The starting design is a 126-residue nanobody modelled against an anti-sigma factor antagonist from Cyanophyceae, where it rests mainly on helices through its CDR1 and CDR3 loops.

Target sequence: MITYRKGNSVLIQPKGHLDLEGGMTLKHKLTEVICDRHDLCIVDLTEVEFIDSAGLTALIYGLNLALENGCRLTLHNPHPSVKLVFEITQLDQVFEIVESTQLEQDFSAMPELIFTAVPLVSAA

Starting nanobody: QVQLVESGGGLVQAGDSLRLSCAASGRTSGFSAMGWFRQALGKEREFVAVINLDDGSTYYTDSVKGRFTISRDNAKNTVYLQMNSLKPEDTAVYYCARFPNPSVIGNPFLDYLAYWGQGTQVTVSS

Predicted starting complex, target first:
């Protein structure tokens, strides 16, 4: 799992499976990052191949912690199979999910700016 | 850490009124919806009413429209449910909930997306 920092923003890149073990690892990293008073936390799902209910629950705990601390949490670039899990569980209506290219490069190259994301789905 | 404390439940007769209160404490910014759910004995929990704390908009389940009113006091971080013309069918444990926005009400992960109070009993005798 790789972490990049830029000003008050953080990019986290989990890899492989967001299951019981991978979800717990992500939960701990999100807790560290969000408690360090970042304005934006980006979870790049490009390298995530699988997610189950344990991984989803970990993301939900991260979301609630972000909301409590005034941190914006965004999920980027889920594979079609992972995106389908968000759709089936209707969590695509809860999380801010963004499609982006060269996220790591853009994040590292940008001055101290907050990313502006266009949500894929947000239903009231 | 968001904590919710319900109060105001009790035993009343059909046709009576009752007012529930829910005081929120902790880090509640970012959780813009607050509302009420109820669970009758042997039944699943159901949505009753919600208020969007940012814009004041309200939504009700059909069975309580015109009888129940949800309101807020943002200075006290408190939400109220005024229940008029109570019916025996309104008998339930009433739970206060606080959650990110009203759209999560129907979500299957609602229990994880929301913070919940311990509940207050409302009993309406015929």
């Amino acid at each position: 799992m790789i972490t990049y920092r830029k000003g008050n923003s953080v990019l986290i890149q989990p890899k492989g499976h967001l299951d019981l073990e991978g979800g717990m690892t992500l939960k701990h990293k999100l807790t560290e990052v969000i408690c360090d008073r970042h304005d934006l936390c980006i979870v790049d799902l490009t390298e995530v191949e699988f997610i189950d209910s344990a991984g989803l629950t970990a993301l939900i705990y991260g979301l609630n912690l972000a909301l409590e601390n005034g941190c914006r949490l965004t999920l980027h670039n889920p594979h079609p199979s992972v995106k389908l899990v968000f759709e089936i569980t209707q969590l695509d209506q809860v999380f801010e999910i963004v499609e982006s290219t060269q996220l790591e490069q853009d994040f590292s190259a940008m001055p101290e700016l907050i990313f502006t994301a266009v949500p894929l789905v947000s239903a009231a | 850490q968001v904590q919710l404390v319900e109060s105001g439940g009790g035993l009343v007769q059909a046709g009576d009124s009752l007012r529930l209160s829910c005081a929120a404490s902790g880090r509640t910014s970012g959780f813009s919806a607050m509302g009420w759910f109820r669970q009758a004995l042997g039944k699943e929990r159901e949505f009753v009413a919600v208020i969007n704390l940012d814009d004041g908009s309200t939504y009700y389940t059909d069975s309580v429209k015109g009888r129940f009113t949800i309101s807020r006091d943002n200075a006290k971080n408190t939400v109220y449910l005024q229940m008029n013309s109570l019916k025996p069918e309104d008998t339930a444990v009433y739970y206060c909930a606080r959650f990110p926005n009203p759209s999560v009400i129907g979500n299957p992960f609602l229990d994880y997306l929301a913070y919940w109070g311990q509940g207050t009993q409302v009993t309406v005798s015929s």

Numbering runs sequentially along each chain, not by an antibody scheme. The binder's Phe109, Tyr112 and Leu113 gather around target Ile60, while its Phe31 and Pro100 meet target Leu67. Binder Gln1, Arg27 and Tyr115 reach target Glu68, and binder Asn107 and Pro108 lie by target Thr89 and Gln90.

All structures and binding outcomes here are computed predictions, not assay results. Each design mutates the running best, initially this nanobody.

## Design 1: position 112

Problem: Is the tyrosine 112 to leucine variant expected to keep, gain or lose binding?

Solution: It is expected to gain binding, and becomes the running best. Like tyrosine, leucine lies against target Thr57 and Ile60 and hydrogen-bonds through its backbone to target Asn64. The unchanged contacts do not explain the gain, though a smaller aliphatic side chain may fit this helical surface better.

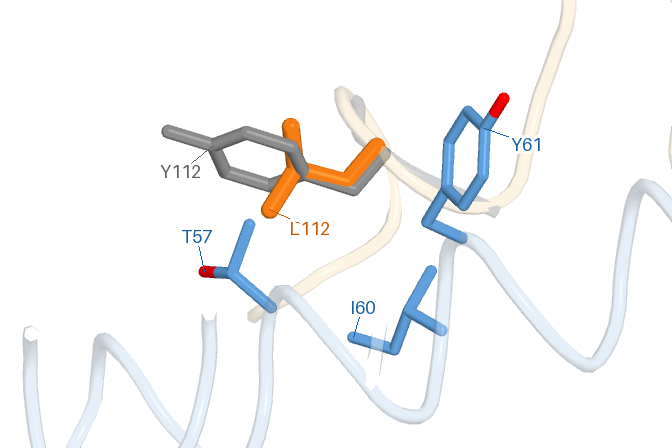
Tyrosine 112 (gray) to leucine (orange), with target Thr57, Ile60 and Tyr61 in blue. In every panel, a dashed line is a polar contact in that particular model; the discussion ignores those that don't recur across predictions.

## Design 2: position 115

Problem: What is the predicted binding outcome of tyrosine 115 to phenylalanine?

Solution: A large reduction is predicted, so tyrosine stays. Tyr115 hydrogen-bonds to target Glu68, whereas the variant cannot be placed reliably on the target. Phenylalanine lacks only the hydroxyl, which suggests that this bond is an important anchor.

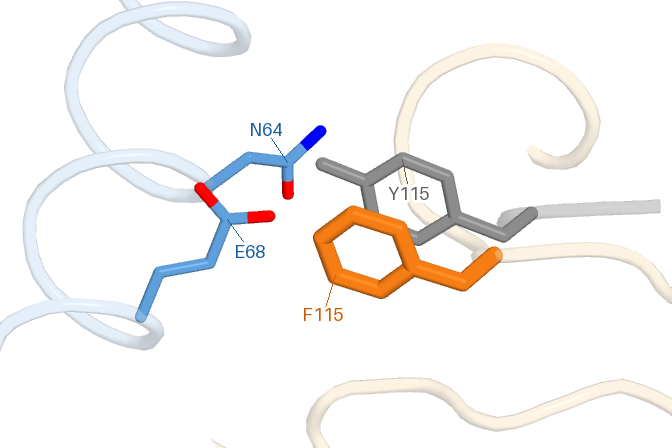
Tyrosine 115 to phenylalanine, beside target Asn64 and Glu68.

## Design 3: positions 30, 106 and 108

Problem: Would I regret ordering glycine 30 to arginine, glycine 106 to serine and proline 108 to glutamate together?

Solution: Probably; predicted binding worsens, and the running best stands. Arg30 rests on target Leu67 and Arg72, and binder Asn101 gains a bond to the target's Gln93 backbone. However, Ser106 and Glu108 find no lasting partner, binder Phe31 leaves target Asn64 and Glu68, and binder Asn107 loses its bond to the target's Gln90 backbone. No single mutation can be blamed.

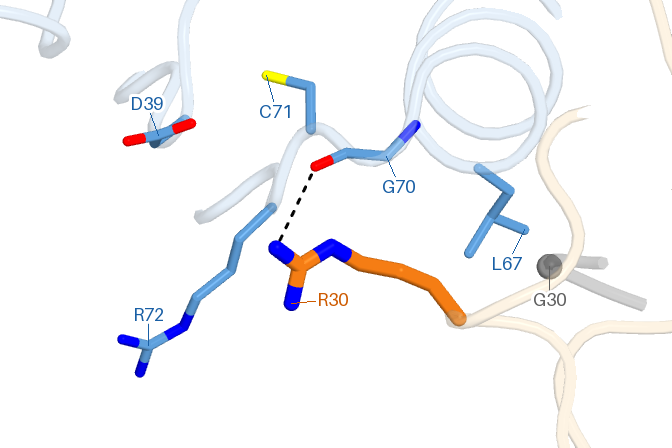
Glycine 30 to arginine, near target Asp39, Leu67 and Arg72.

## Design 4: position 100

Problem: True or false: proline 100 to histidine weakens predicted binding.

Solution: False; predicted binding becomes much stronger, and His100 joins Leu112 in the running best. Both proline and histidine touch target Leu67, so the contacts leave the gain unexplained. Removing proline's backbone constraint may let CDR3 settle more comfortably.

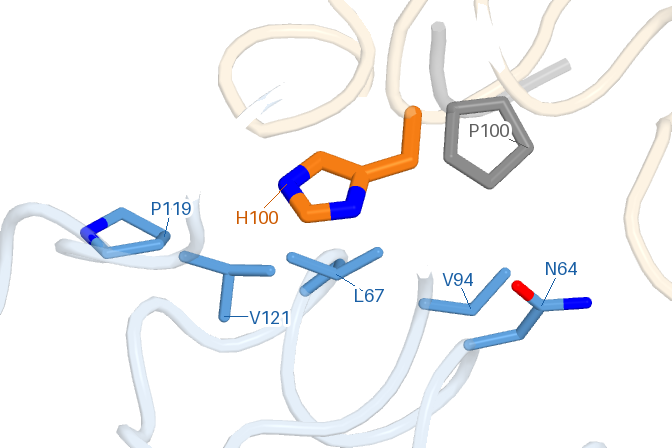
Proline 100 to histidine, with target Asn64, Leu67 and Val94.

## Design 5: position 113

Problem: Should the leucine 113 to histidine variant keep, gain or lose binding?

Solution: It is predicted to lose binding heavily, so leucine stays. Leu113 nestles against target Ile60 and Val94, while the variant has no dependable bound arrangement. A polar ring probably suits these nonpolar side chains poorly.

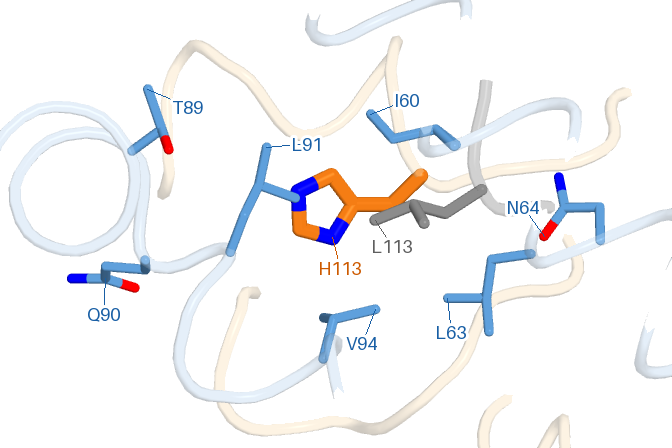
Leucine 113 to histidine, among target Ile60, Leu63, Leu91 and Val94.

## Design 6: position 108

Problem: What does proline 108 to arginine do to predicted binding?

Solution: No meaningful shift is predicted, and the running best keeps proline. Packing against target Thr89 gives way to a hydrogen bond with the backbone of target Ile88. One interaction may roughly repay the other.

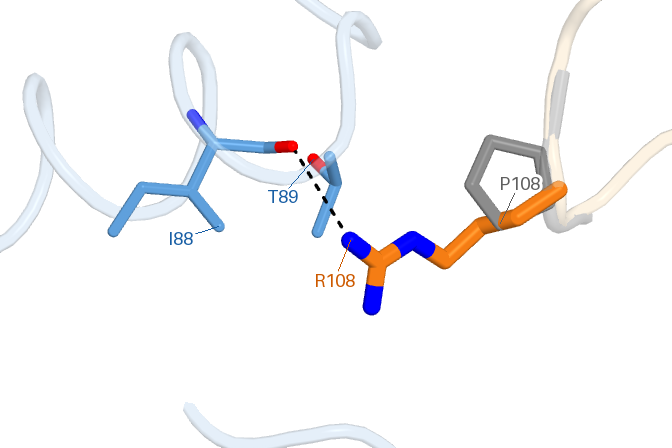
Proline 108 to arginine, beside target Ile88 and Thr89.

## Design 7: position 112

Problem: Is leucine 112 to isoleucine something I'd regret ordering?

Solution: Not really; modelled binding is about the same, though leucine is retained. Isoleucine preserves the packing with target Thr57 and Ile60 and the backbone bond to target Asn64. This surface seems indifferent to where a side chain of this size branches.

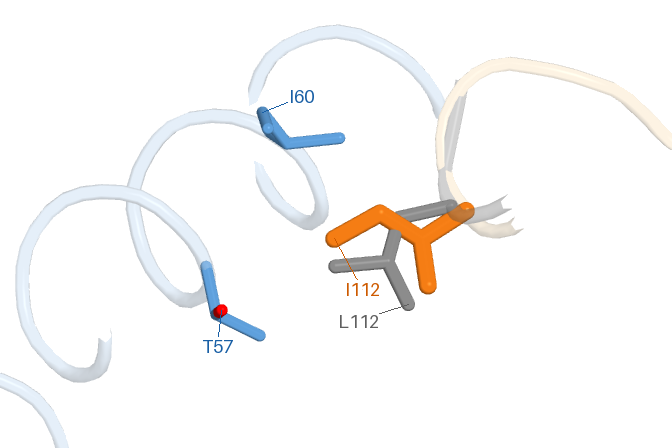
Leucine 112 to isoleucine, against target Thr57 and Ile60.

## Design 8: position 27

Problem: True or false: arginine 27 to leucine is expected to make a weaker binder.

Solution: True; predicted binding is far weaker, and arginine stays. Arg27 lies along target Glu68 and hydrogen-bonds to target Asn69, but leucine holds neither. Binder Thr28 picks up contact with Glu68, yet binder Phe31 loses it and binder Pro108 leaves target Thr89. This polar patch probably needs arginine's reach and hydrogen-bond donors.

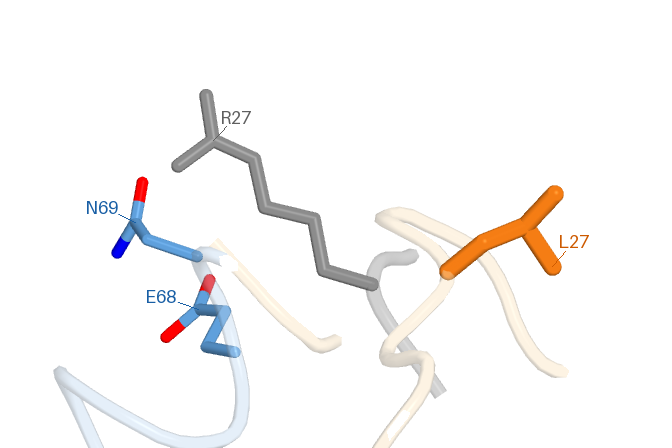
Arginine 27 to leucine, near target Glu68 and Asn69.

## Design 9: position 113

Problem: Would the leucine 113 to tyrosine variant be expected to keep, gain or lose binding?

Solution: A large loss is expected, and the mutation is dropped. Leucine fits against target Ile60 and Val94, but tyrosine yields no trustworthy placement. Together with the histidine result, this suggests a site that resists rigid rings bearing polar groups.

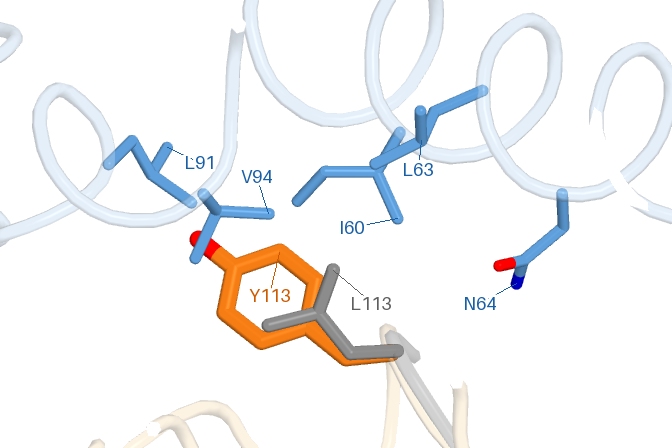
Leucine 113 to tyrosine, overlaid on the earlier design's pose, with target Ile60, Leu63 and Val94.

## Design 10: positions 31, 107 and 113

Problem: What is the binding outcome of combining phenylalanine 31 to isoleucine, asparagine 107 to aspartate and leucine 113 to tyrosine?

Solution: A large predicted reduction; none is kept. In the running best, Phe31 covers target Asn64, Leu67 and Glu68, Asn107 bonds to the target backbone at Thr89 and Gln90, and Leu113 meets target Ile60 and Val94. The variant gives no convincing complex. Tyr113 already does that alone, so the other mutations cannot be judged.

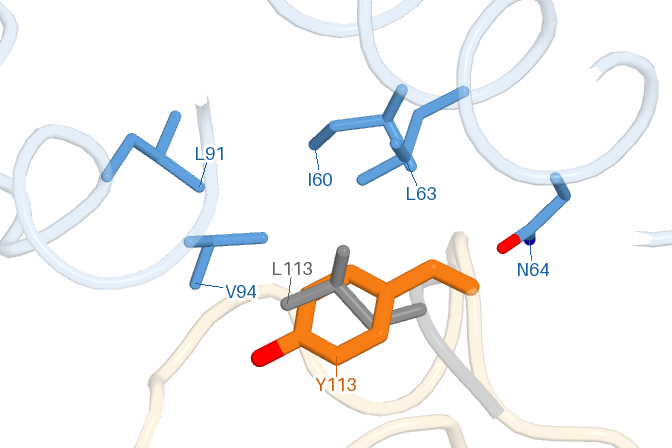
Leucine 113 to tyrosine, with this variant laid onto the earlier design's pose near target Ile60, Leu91 and Val94.

## Design 11: positions 33, 52 and 54

Problem: Would I regret ordering alanine 33 to tyrosine, asparagine 52 to aspartate and aspartate 54 to serine together?

Solution: No; predicted binding improves, and all three enter the running best. None touches the target consistently, before or after, but binder Ser103 now rests on target Gln93. The effect may be indirect, through loop shape, and cannot be credited to any one mutation.

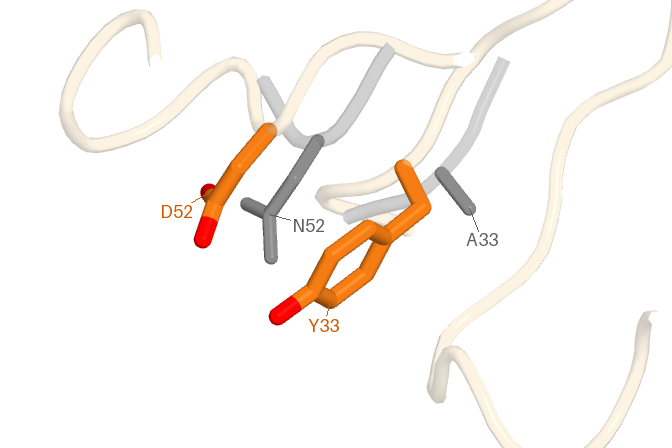
Alanine 33 to tyrosine and asparagine 52 to aspartate, with no target residue close enough to draw.

## Design 12: position 103

Problem: True or false: serine 103 to alanine weakens modelled binding.

Solution: False; modelled binding barely shifts, and serine remains. Alanine touches target Gln93 as serine does, so the hydroxyl appears unnecessary for this contact.

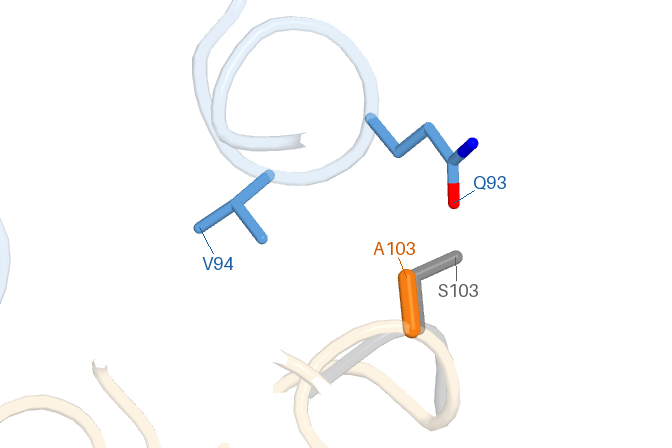
Serine 103 to alanine, beside target Gln93 and Val94.

## Design 13: positions 108, 112 and 113

Problem: With proline 108 to threonine, leucine 112 to tryptophan and leucine 113 to isoleucine, is the nanobody expected to keep, gain or lose binding?

Solution: It is expected to lose a great deal, leaving the running best unchanged. The original residues cover target Thr89, Gln90, Thr57, Ile60 and Val94, whereas the variant's position is uncertain. Tryptophan's bulk or isoleucine's branching could spoil the fit, but none of these mutations is tested alone.

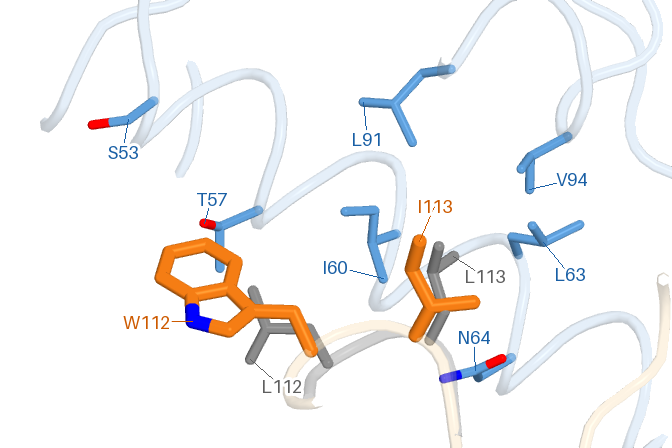
Leucine 112 to tryptophan and leucine 113 to isoleucine, superimposed on the earlier design's pose, with target Thr57, Ile60 and Val94.

## Design 14: position 100

Problem: What is the predicted binding outcome of histidine 100 to proline?

Solution: A large reduction is predicted, so histidine stays. Contact with target Leu67 persists and again offers no explanation. The reversal agrees with design 4 and shows that histidine's advantage survives the mutations of design 11.

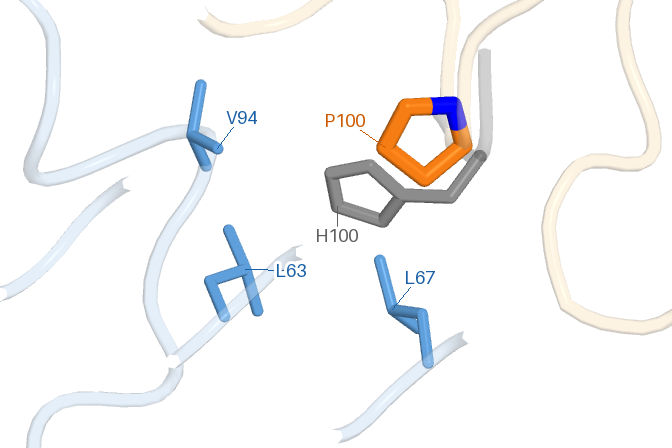
Histidine 100 to proline, near target Leu63, Leu67 and Val94.

## Design 15: position 107

Problem: Is asparagine 107 to lysine a mutation I'd regret ordering?

Solution: Probably; computed binding gets much worse, and asparagine is kept. Asn107 hydrogen-bonds to the backbone of target Thr89 and Gln90. Lysine instead leans on and bonds to Gln90, without those backbone bonds, while binder Ser103 leaves target Gln93. The short amide may hold the loop closer than a long, flexible lysine can.

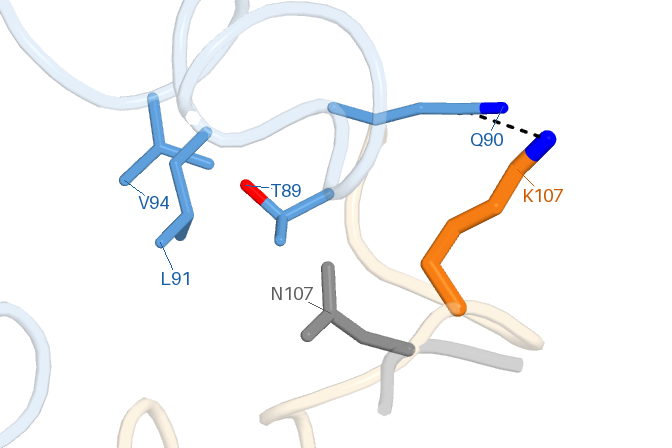
Asparagine 107 to lysine, with target Thr89, Gln90 and Leu91.

## Design 16: position 103

Problem: True or false: serine 103 to leucine is predicted to make a weaker binder.

Solution: False; predicted binding hardly moves, and the running best keeps serine. Leucine also contacts target Gln93. Since serine, alanine and leucine fare alike, this position seems to have spare room and little reward for filling it.

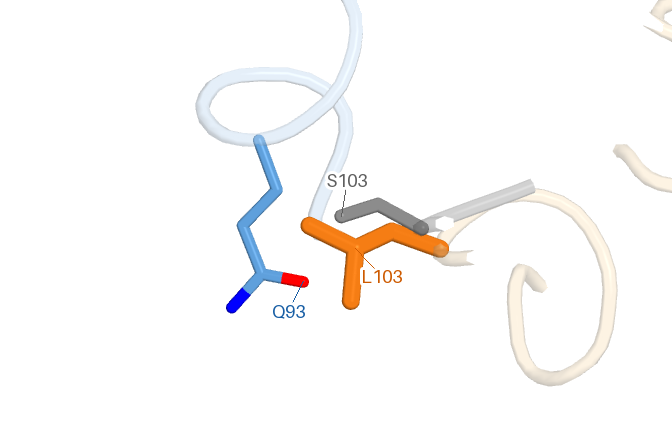
Serine 103 to leucine, beside target Gln93.

## Design 17: position 112

Problem: Should the leucine 112 to glycine variant keep, gain or lose binding?

Solution: A large loss is predicted, so leucine stays. Glycine retains the backbone bond to target Asn64 but has no side chain to cover target Thr57 and Ile60. Other CDR3 contacts shift: binder His100 and Leu110 gain target Leu63 and Leu91 respectively, while binder Ser103 and Pro108 lose target Gln93 and Thr89. Lost packing and a floppier loop are plausible causes.

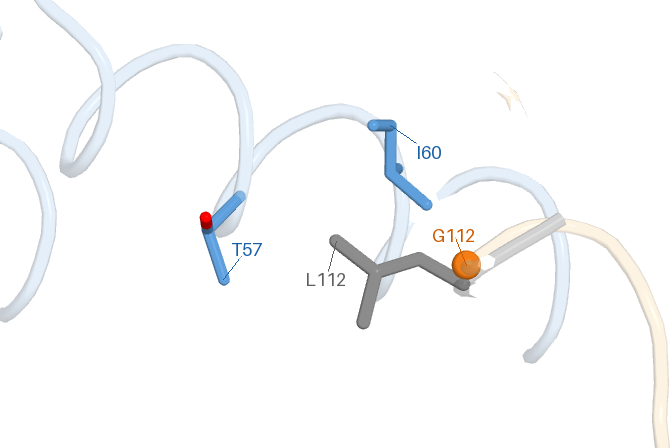
Leucine 112 to glycine, with target Thr57 and Ile60.

## The overall best

Design 11 is the overall best, with a confidently modelled interface and far better predicted binding than the start. It carries tyrosine 112 to leucine, proline 100 to histidine, alanine 33 to tyrosine, asparagine 52 to aspartate and aspartate 54 to serine.

Final sequence: QVQLVESGGGLVQAGDSLRLSCAASGRTSGFSYMGWFRQALGKEREFVAVIDLSDGSTYYTDSVKGRFTISRDNAKNTVYLQMNSLKPEDTAVYYCARFHNPSVIGNPFLDLLAYWGQGTQVTVSS

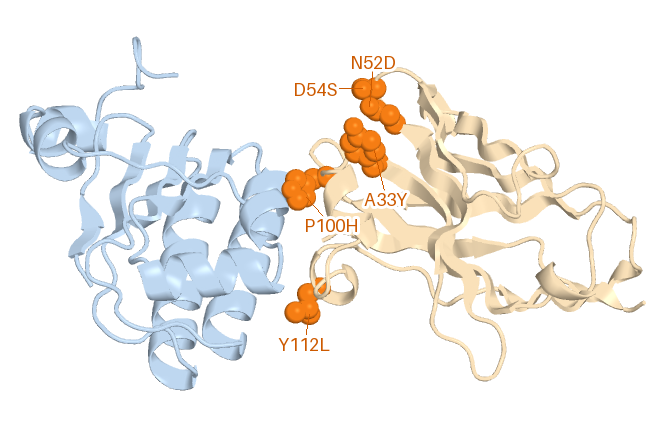
The final complex, with the target pale blue, the binder pale orange and side chains that differ from the start as orange spheres.

## What this target wants

The predictions favor medium-sized aliphatic side chains around target Ile60: leucine or isoleucine at binder position 112, and leucine at 113. Binder Phe31 and Phe109 also pack against the target, though neither is probed alone. Beside target Leu67, histidine is strongly preferred to proline at binder position 100.

Around this nonpolar patch, the predictions favor specific hydrogen bonds: binder Tyr115 to target Glu68, binder Arg27 to target Asn69, and binder Asn107 to the target backbone at Thr89 and Gln90. Binder Tyr33, Asp52 and Ser54 help as a group, position 103 accepts alanine or leucine, and position 108 accepts arginine.

In the binder, the predictions argue against leucine at 27, proline at 100, lysine at 107, glycine or, less strongly, tyrosine at 112, polar rings at 113, and removing the hydroxyl at 115.